# Substitutions in a minibinder against a Pokkenvirus tail assembly chaperone

The starting design was a 66-residue helical minibinder, set against a Pokkenvirus tail assembly chaperone mainly through its second helix. The target sequence may represent a single domain of that protein.

Target: MQDHVKKHYFIACGQVAWRRSADSDVLQVVPANSVAAFDEPFIRQFNLAQINASLVNNVGSLIGEEIDPTLVAGVTIMSISSLGYMSEEQFRAQPNGAVLAQEIRGQIDAAEAAEAAAADQAERA

Starting design: NDFLDDFGISDEDKKLFRRIIRKFEEAIREATSEEDRARALEAMRRFLGPEMFDAYEEELDREASQ

Modelled complex:
């Protein structure tokens, strides 16, 4: 049910800089991207906090260890691009040849039936 | 009762923010100096942004006064 609700999807590219420990001056810097979906077609300041948190989480997943957010020195968002207005189902859709083929065949069958009916009526007229 | 509800955040993102908040709370609790505590609070404010941090502090004040 809720997977039919459409939202405005964005992709953000950025990099996360963090220290390995509180005692270290050496920064680790890793780029990542993140996808976000919001109710409105614009980005407010708190949406940037959501994107920052997601970028840190995604870097952690990429390197195989959770990044301690207290050690994050900064998150630099380099770009944010609109992906469009869609439902989560549409965003997560994988090619499902059987389902897609059934939908297309249904549309073709309906169009062919309508055309055949029109041709038959014209012939009998 | 969750202050994150006011921000229209998905259930998945709420879990992420709660995990982040727990990490900052642990750092604040484990701080051994006022300088370290202040640094952890400032880092938390920077990470969450001013709107979410203000809401978080308001929720803490409400809980502390119960």
């Amino acid at each position: 049910m809720q997977d039919h609700v459409k939202k405005h999807y964005f992709i953000a590219c950025g990099q996360v800089a963090w220290r390995r420990s509180a005692d270290s001056d050496v920064l680790q810097v890793v780029p990542a991207n993140s996808v976000a979906a919001f109710d409105e077609p614009f980005i407010r300041q708190f949406n940037l906090a959501q994107i920052n948190a997601s970028l840190v989480n995604n870097v952690g997943s990429l390197i195989g260890e959770e990044i301690d957010p207290t050690l994050v020195a900064g998150v630099t968002i380099m770009s944010i691009s609109s992906l469009g207005y869609m439902s989560e189902e549409q965003f997560r859709a994988q090619p499902n040849g059987a389902v897609l083929a059934q939908e297309i065949r249904g549309q073709i069958d309906a169009a062919e039936a309508a055309e055949a009916a029109a041709a038959d009526q014209a012939e009998r007229a | 009762n969750d202050f994150l509800d006011d921000f229209g955040i998905s259930d998945e993102d709420k879990k992420l923010f709660r995990r982040i908040i727990r990490k900052f709370e642990e750092a604040i609790r484990e701080a051994t100096s006022e300088e370290d505590r202040a640094r952890a609070l400032e880092a938390m404010r920077r990470f969450l942004g001013p709107e979410m941090f203000d809401a978080y502090e308001e929720e803490l004040d409400r809980e502390a006064s119960q």

All structures and outcomes described here are computed predictions that have not been verified by experiment.

The binder's helix 2 laid Leu16, Phe17 and Ile20 around the target's Ala53, while its Arg19, Lys23 and Phe24 reached the target stretch from Glu66 to Thr70. Binder Phe7 and Met52 flanked the target's Phe46, and Phe47 of binder helix 3 covered a nonpolar patch that included the target's Val56 and Val72.

## Round 1: G8P and D13N

Binder Gly8, in the opening loop, had no steady contact, and Asp13 only grazed the target's Gln50. Carrying G8P and D13N, the modelled complex appeared more stable than the starting one, and this variant became the current lead.

Pro8 rested against the target's Phe46, and Asn13 formed a hydrogen bond with Gln50. Proline can stiffen a loop while offering a nonpolar ring to an aromatic neighbor, and an amide can both donate and accept hydrogen bonds. Either substitution could have supplied the gain.

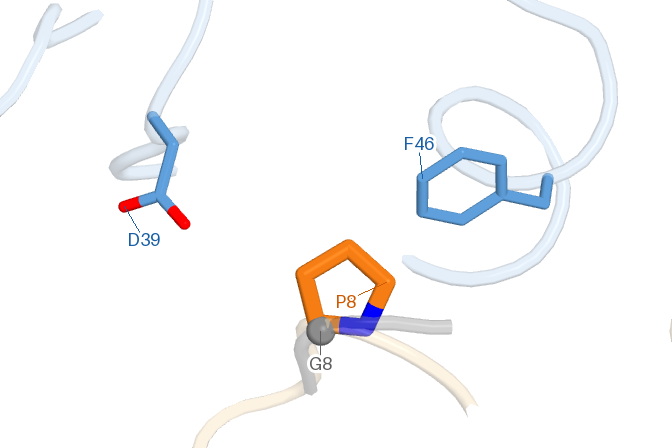
G8P with target Asp39 and Phe46, showing the old side chain in gray, the new one in orange and target residues in blue. The close-ups each come from a single predicted structure, whose polar contacts are dashed; some don't hold up in repeat predictions, and the text doesn't count them.

## Round 2: I9V and K23N

Binder Ile9 lay against the target's Gln50, and Lys23 against its Pro69. With I9V and K23N, predicted affinity fell far below that of the current lead.

The variant had no reliable placement on the target. Both side chains were shortened, which may have removed useful packing, but their effects could not be separated.

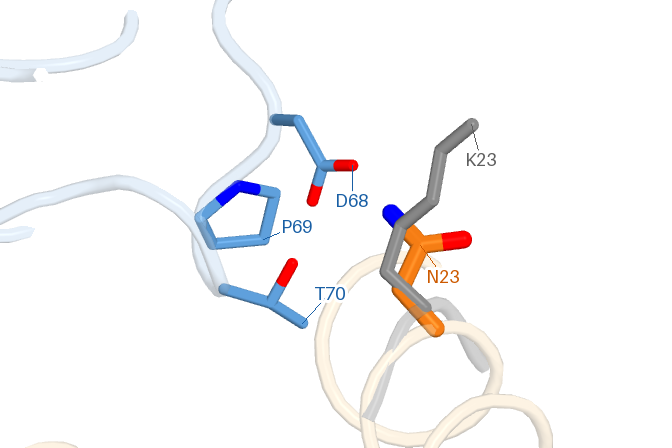
K23N overlaid on the earlier design's pose, with target Asp68, Pro69 and Thr70.

## Round 3: I9S and K23L

The same binder residues, Ile9 by the target's Gln50 and Lys23 by its Pro69, became serine and leucine. This variant was predicted to be strongly affinity-lowering.

No dependable pose emerged. Serine gave up nonpolar bulk, and leucine gave up reach and a positive charge near the target's Asp68. Either loss may have mattered.

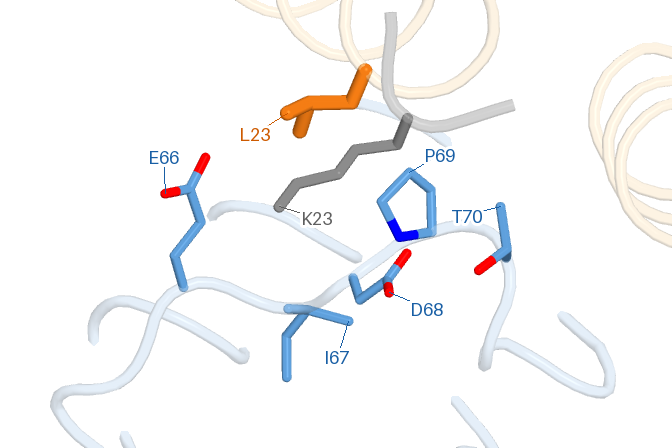
K23L with target residues Glu66 through Thr70.

## Round 4: P8L and F17Q

Binder Pro8 touched the target's Phe46, while Phe17 covered its Ala49, Gln50 and Ala53. After P8L and F17Q, computed affinity worsened sharply.

The binder's position became uncertain. Plausible causes were a looser loop without proline and a polar amide facing the target's alanine methyl groups.

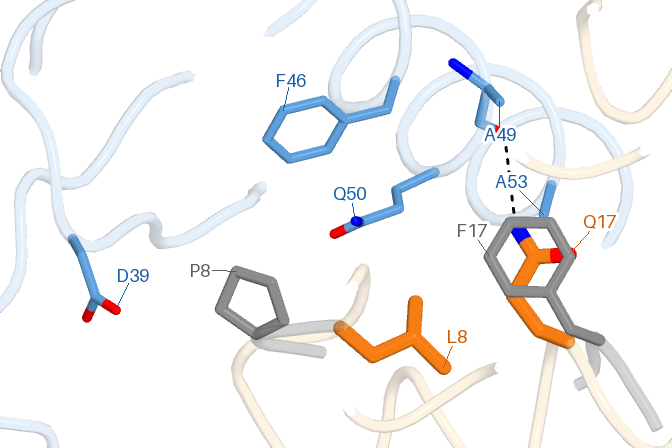
F17Q and P8L with target Asp39, Phe46, Ala49, Gln50 and Ala53.

## Round 5: I20W

Binder Ile20 sat between the target's Ala53 and Pro69. With I20W alone, the modelled complex appeared far less stable than the current lead.

Trp20 kept those partners and also reached the target's Val56, so the contacts themselves did not explain the decline. The large, rigid indole may have fitted poorly in a central space suited to isoleucine.

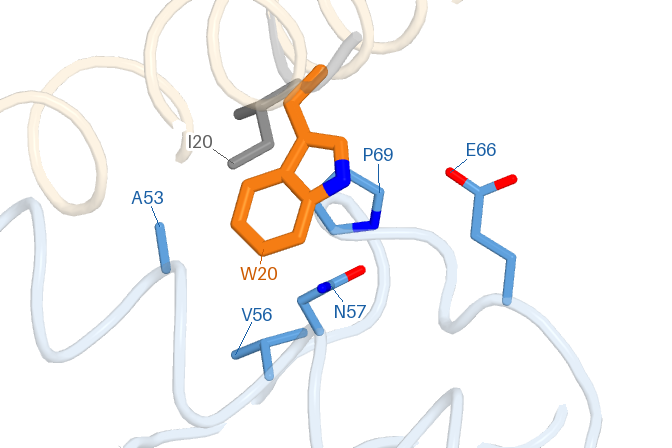
I20W with target Ala53, Val56, Asn57, Glu66 and Pro69.

## Round 6: I9L and A27I

Binder Ile9 leaned on the target's Gln50, and Ala27 just brushed its Thr70. Relative to the current lead, I9L with A27I greatly lowered the expected affinity.

The variant could not be placed with confidence. Isoleucine at position 27 may have crowded the interface edge, though the altered branching at position 9 could also have contributed.

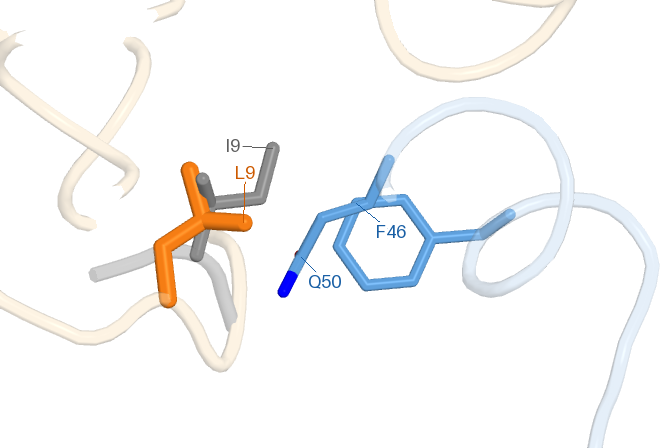
I9L with target Phe46 and Gln50.

## Round 7: K23R

Binder Lys23 lay along the target's Pro69. K23R was predicted to be affinity-enhancing and joined the current lead.

Arg23 spread across the target's Asp68, Pro69 and Thr70, forming a salt bridge with Asp68 and a hydrogen bond with Thr70. Its longer reach and broad guanidinium group probably let it engage the polar groups while its carbon chain stayed on the proline. A preference for long, positive side chains would also fit the asparagine and leucine variants.

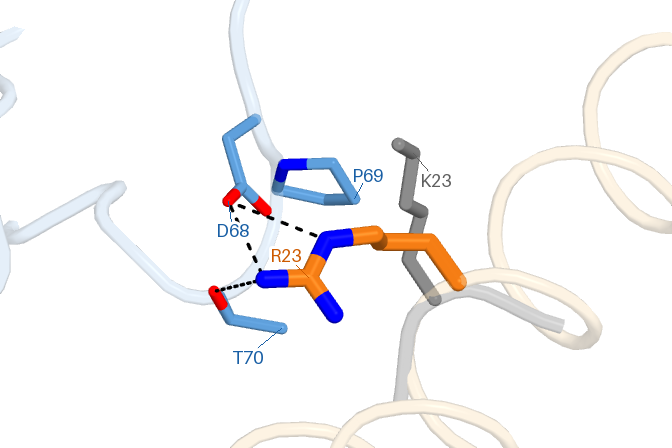
K23R with target Asp68, Pro69 and Thr70.

## Round 8: T32K

Binder Thr32 occupied a loop with no lasting target contact. With T32K, computed affinity stayed about the same, and the substitution was not kept.

Lys32 also stayed clear of the target, so its charge presumably had no partner there.

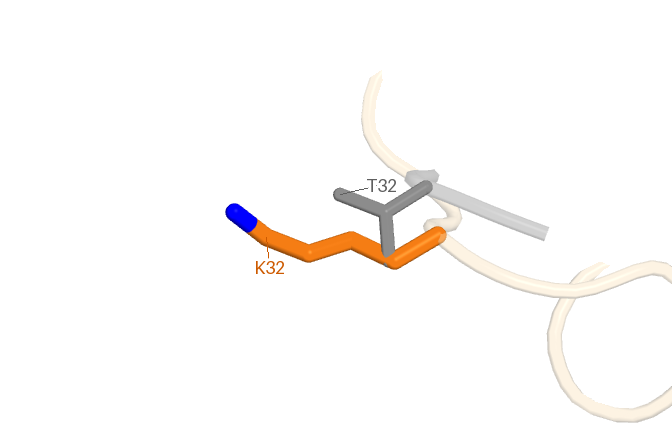
T32K, with no target residue near enough to be drawn.

## Round 9: L48F

Binder Leu48, in helix 3, skimmed the target's Ala49. Carrying L48F, the modelled complex appeared less stable than the current lead.

Phe48 made the same marginal contact, leaving the decline unexplained. The ring may have disturbed the binder's own packing.

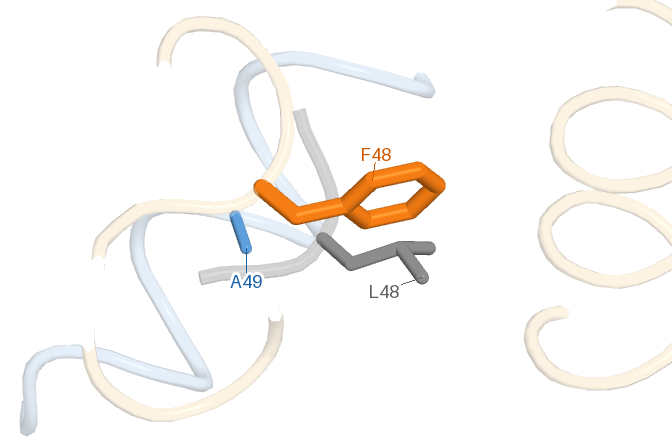
L48F with target Ala49.

## Round 10: R19K, A40L, F47L and P50D

Binder Arg19 had a hydrogen bond to the target's Asn57 and a salt bridge to its Glu66, while Ala40 had no steady partner. Binder Phe47 covered the target's Ala53, Val56, Pro69 and Val72, and Pro50 met its Gln45. Together, R19K, A40L, F47L and P50D raised the predicted affinity, and all entered the current lead.

Lys19 kept only the salt bridge, Leu40 reached the target's Thr70, and Leu47 retained just Pro69. Asp50 lay against Gln45 and hydrogen-bonded to it, including through the backbone, which proline cannot use as a donor. Binder Phe7 lost its contact with Phe46. The new interactions may have outweighed the losses, but no single substitution could be credited.

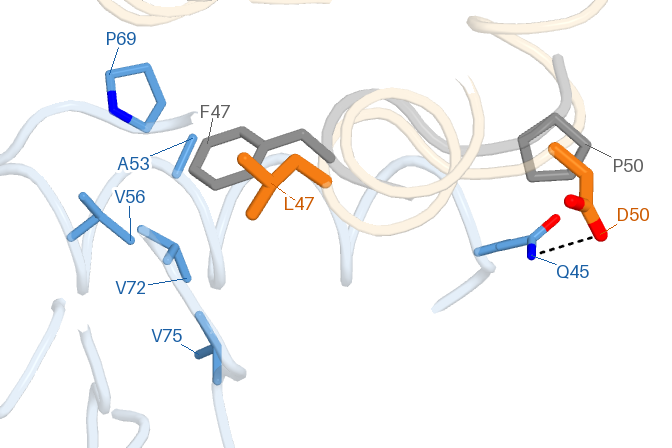
F47L and P50D with target Gln45, Ala53, Val56, Pro69, Val72 and Val75.

## Round 11: I9L and L16Y

Binder Ile9 touched the target's Gln50, and Leu16 its Ala53 and Asn57. The I9L and L16Y variant was predicted to be affinity-lowering.

Leu9 held on to Gln50, and Tyr16 kept the old contacts while adding a hydrogen bond to the backbone of Ala53. Binder Phe17, however, lost the target's Ala49. The bulkier tyrosine may have nudged helix 2, although I9L, present in round 6 as well, remained a suspect.

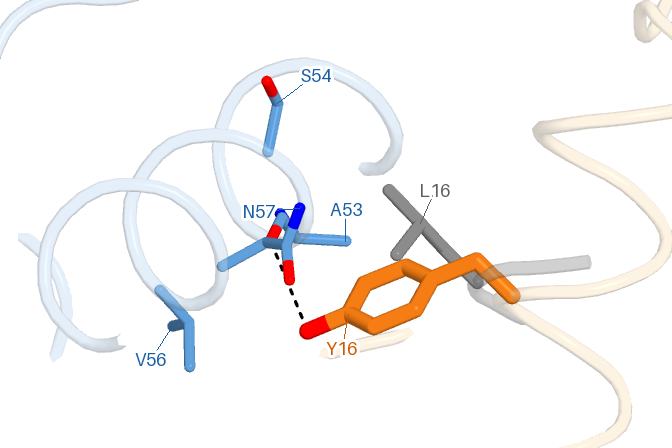
L16Y with target Ala53, Ser54, Val56 and Asn57.

## Round 12: P8K and R23Q

Binder Pro8 sat on the target's Phe46, and Arg23 spanned its Asp68 to Thr70, pairing with the aspartate. After P8K and R23Q, computed affinity was much worse.

No trustworthy pose was found. Neutral glutamine cannot form a salt bridge, and lysine lacks proline's rigidity, so both changes were plausible causes.

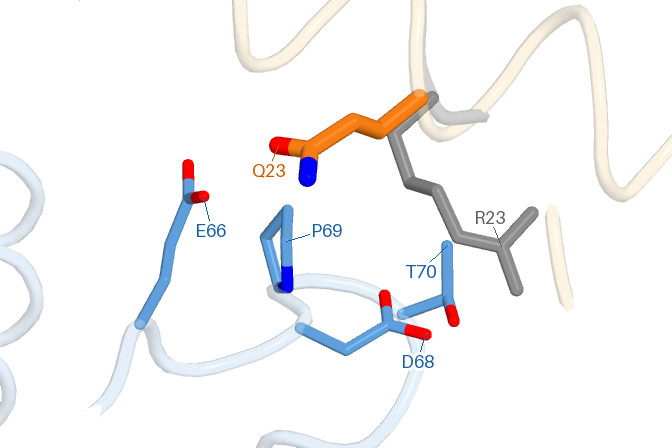
R23Q with target Glu66, Asp68, Pro69 and Thr70.

## Round 13: L16M, F17L, L47A and D50H

Binder Leu16 and Phe17 covered the target helix around Ala53, Leu47 touched the target's Pro69, and Asp50 hydrogen-bonded to its Gln45. Carrying L16M, F17L, L47A and D50H, the modelled complex appeared much less stable than the current lead.

Met16 added the target's Ser54, but Leu17 only grazed Ala53 and Ala47 only grazed Ala49. His50 stayed against Gln45 without the hydrogen bonds. The combined loss of packing and polar contacts was the likely cause.

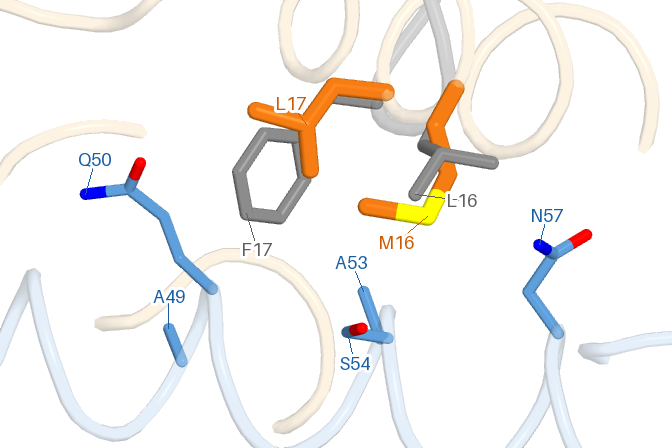
L16M and F17L with target Ala49, Gln50, Ala53, Ser54 and Asn57.

## Round 14: N13H and L16A

Binder Asn13 hydrogen-bonded to the target's Gln50, and Leu16 lay over its Ala53 and Asn57. N13H with L16A lowered the expected affinity by a wide margin.

His13 preserved the hydrogen bond and added packing, whereas Ala16 scarcely reached Asn57. Binder Phe7 and Ile9 gained contact with the target's Phe46, and Asp50 lost its packing against Gln45. The space vacated by leucine seemed the likelier cause, though it was not tested alone.

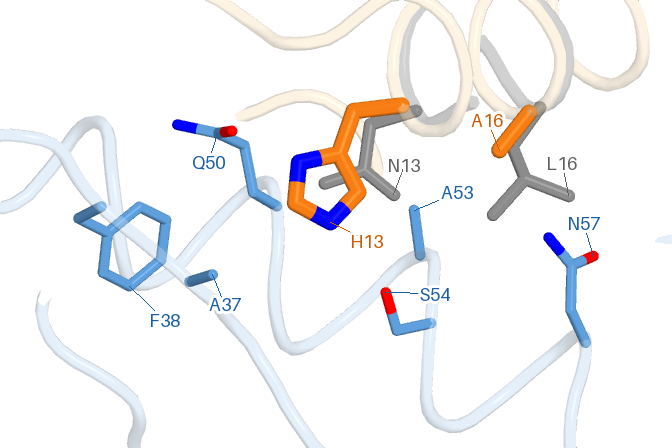
N13H and L16A with target Ala37, Phe38, Gln50, Ala53, Ser54 and Asn57.

## Round 15: N1M and E63N

Binder Asn1 and Glu63, near opposite ends of the chain, had no steady target contacts. The N1M and E63N variant was predicted to be affinity-enhancing and became the current lead.

Neither new residue engaged the target, so the contacts offered no explanation for the gain.

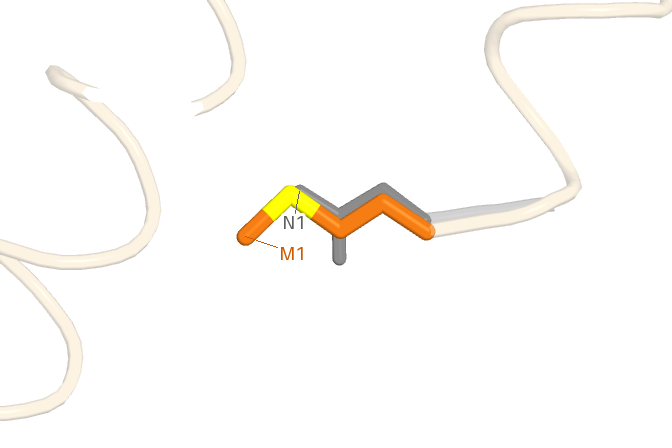
N1M, with no target residue near enough to be drawn.

## Round 16: F17L and E25D

Binder Phe17 covered the target's Ala49, Gln50 and Ala53, while Glu25 had no steady partner. With F17L and E25D, computed affinity was roughly maintained, and the current lead stood.

Leu17 touched the same residues only lightly, and Asp25 remained unengaged. Binder Asn13 gained packing against Gln50, Leu16 reached Ser54, and Leu47 traded Pro69 for a backbone hydrogen bond with the target's Asn52. Binder Asp50 lost some of its hold on Gln45. These shifts may have balanced out, suggesting that F17L alone did not account for round 13.

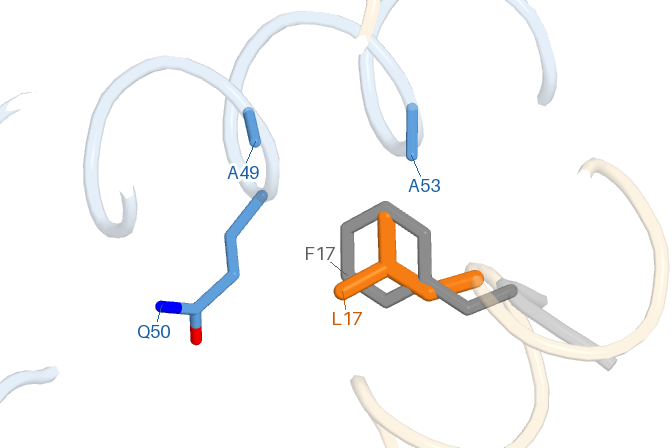
F17L with target Ala49, Gln50 and Ala53.

## What the predictions favor

The best design came from round 15 and carried N1M, G8P, D13N, R19K, K23R, A40L, F47L, P50D and E63N. Its interface was modelled with confidence, and its predicted binding was far better than at the start.

Final design: MDFLDDFPISDENKKLFRKIIRRFEEAIREATSEEDRARLLEAMRRLLGDEMFDAYEEELDRNASQ

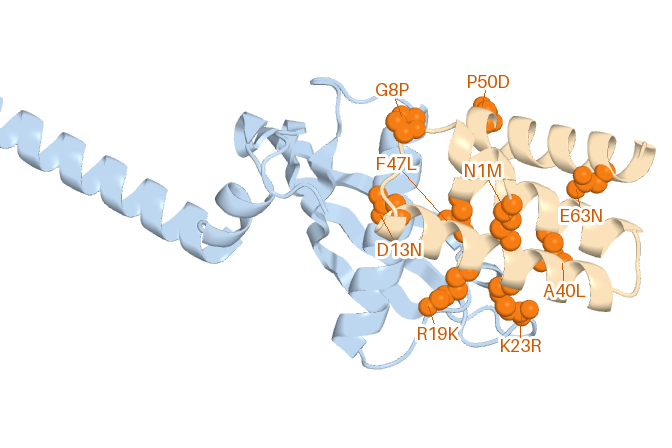
The final complex, with the target in pale blue, the binder in pale orange and side chains that differ from the start as orange spheres.

The predictions favored a nonpolar face on binder helix 2, with Leu16, Phe17, Ile20 and Phe24 running from the target helix around Ala53 to its Pro69 and Thr70. Leucine appeared tolerable at position 17. Beside this face, they favored positive side chains opposite the target's acidic loop: Lys19 for Glu66 and, best supported by a lone substitution, Arg23 for Asp68.

At the edges, the favored design surrounded the target's Phe46 with nonpolar Phe7, Pro8 and Met52, and set Ile9 against its Gln50. Binder Asn13 and Asp50 supplied hydrogen bonds to the target's Gln50 and Gln45, while Leu40 and Leu47 added packing at its Thr70 and Pro69.

The clearest changes to avoid were tryptophan at binder position 20 and phenylalanine at 48. Variants that replaced Pro8, Ile9 or Leu16, or removed the charge at position 23, also fared worse, though always alongside other substitutions. Overall, the predictions favored well-fitted nonpolar side chains and matched charges over added bulk.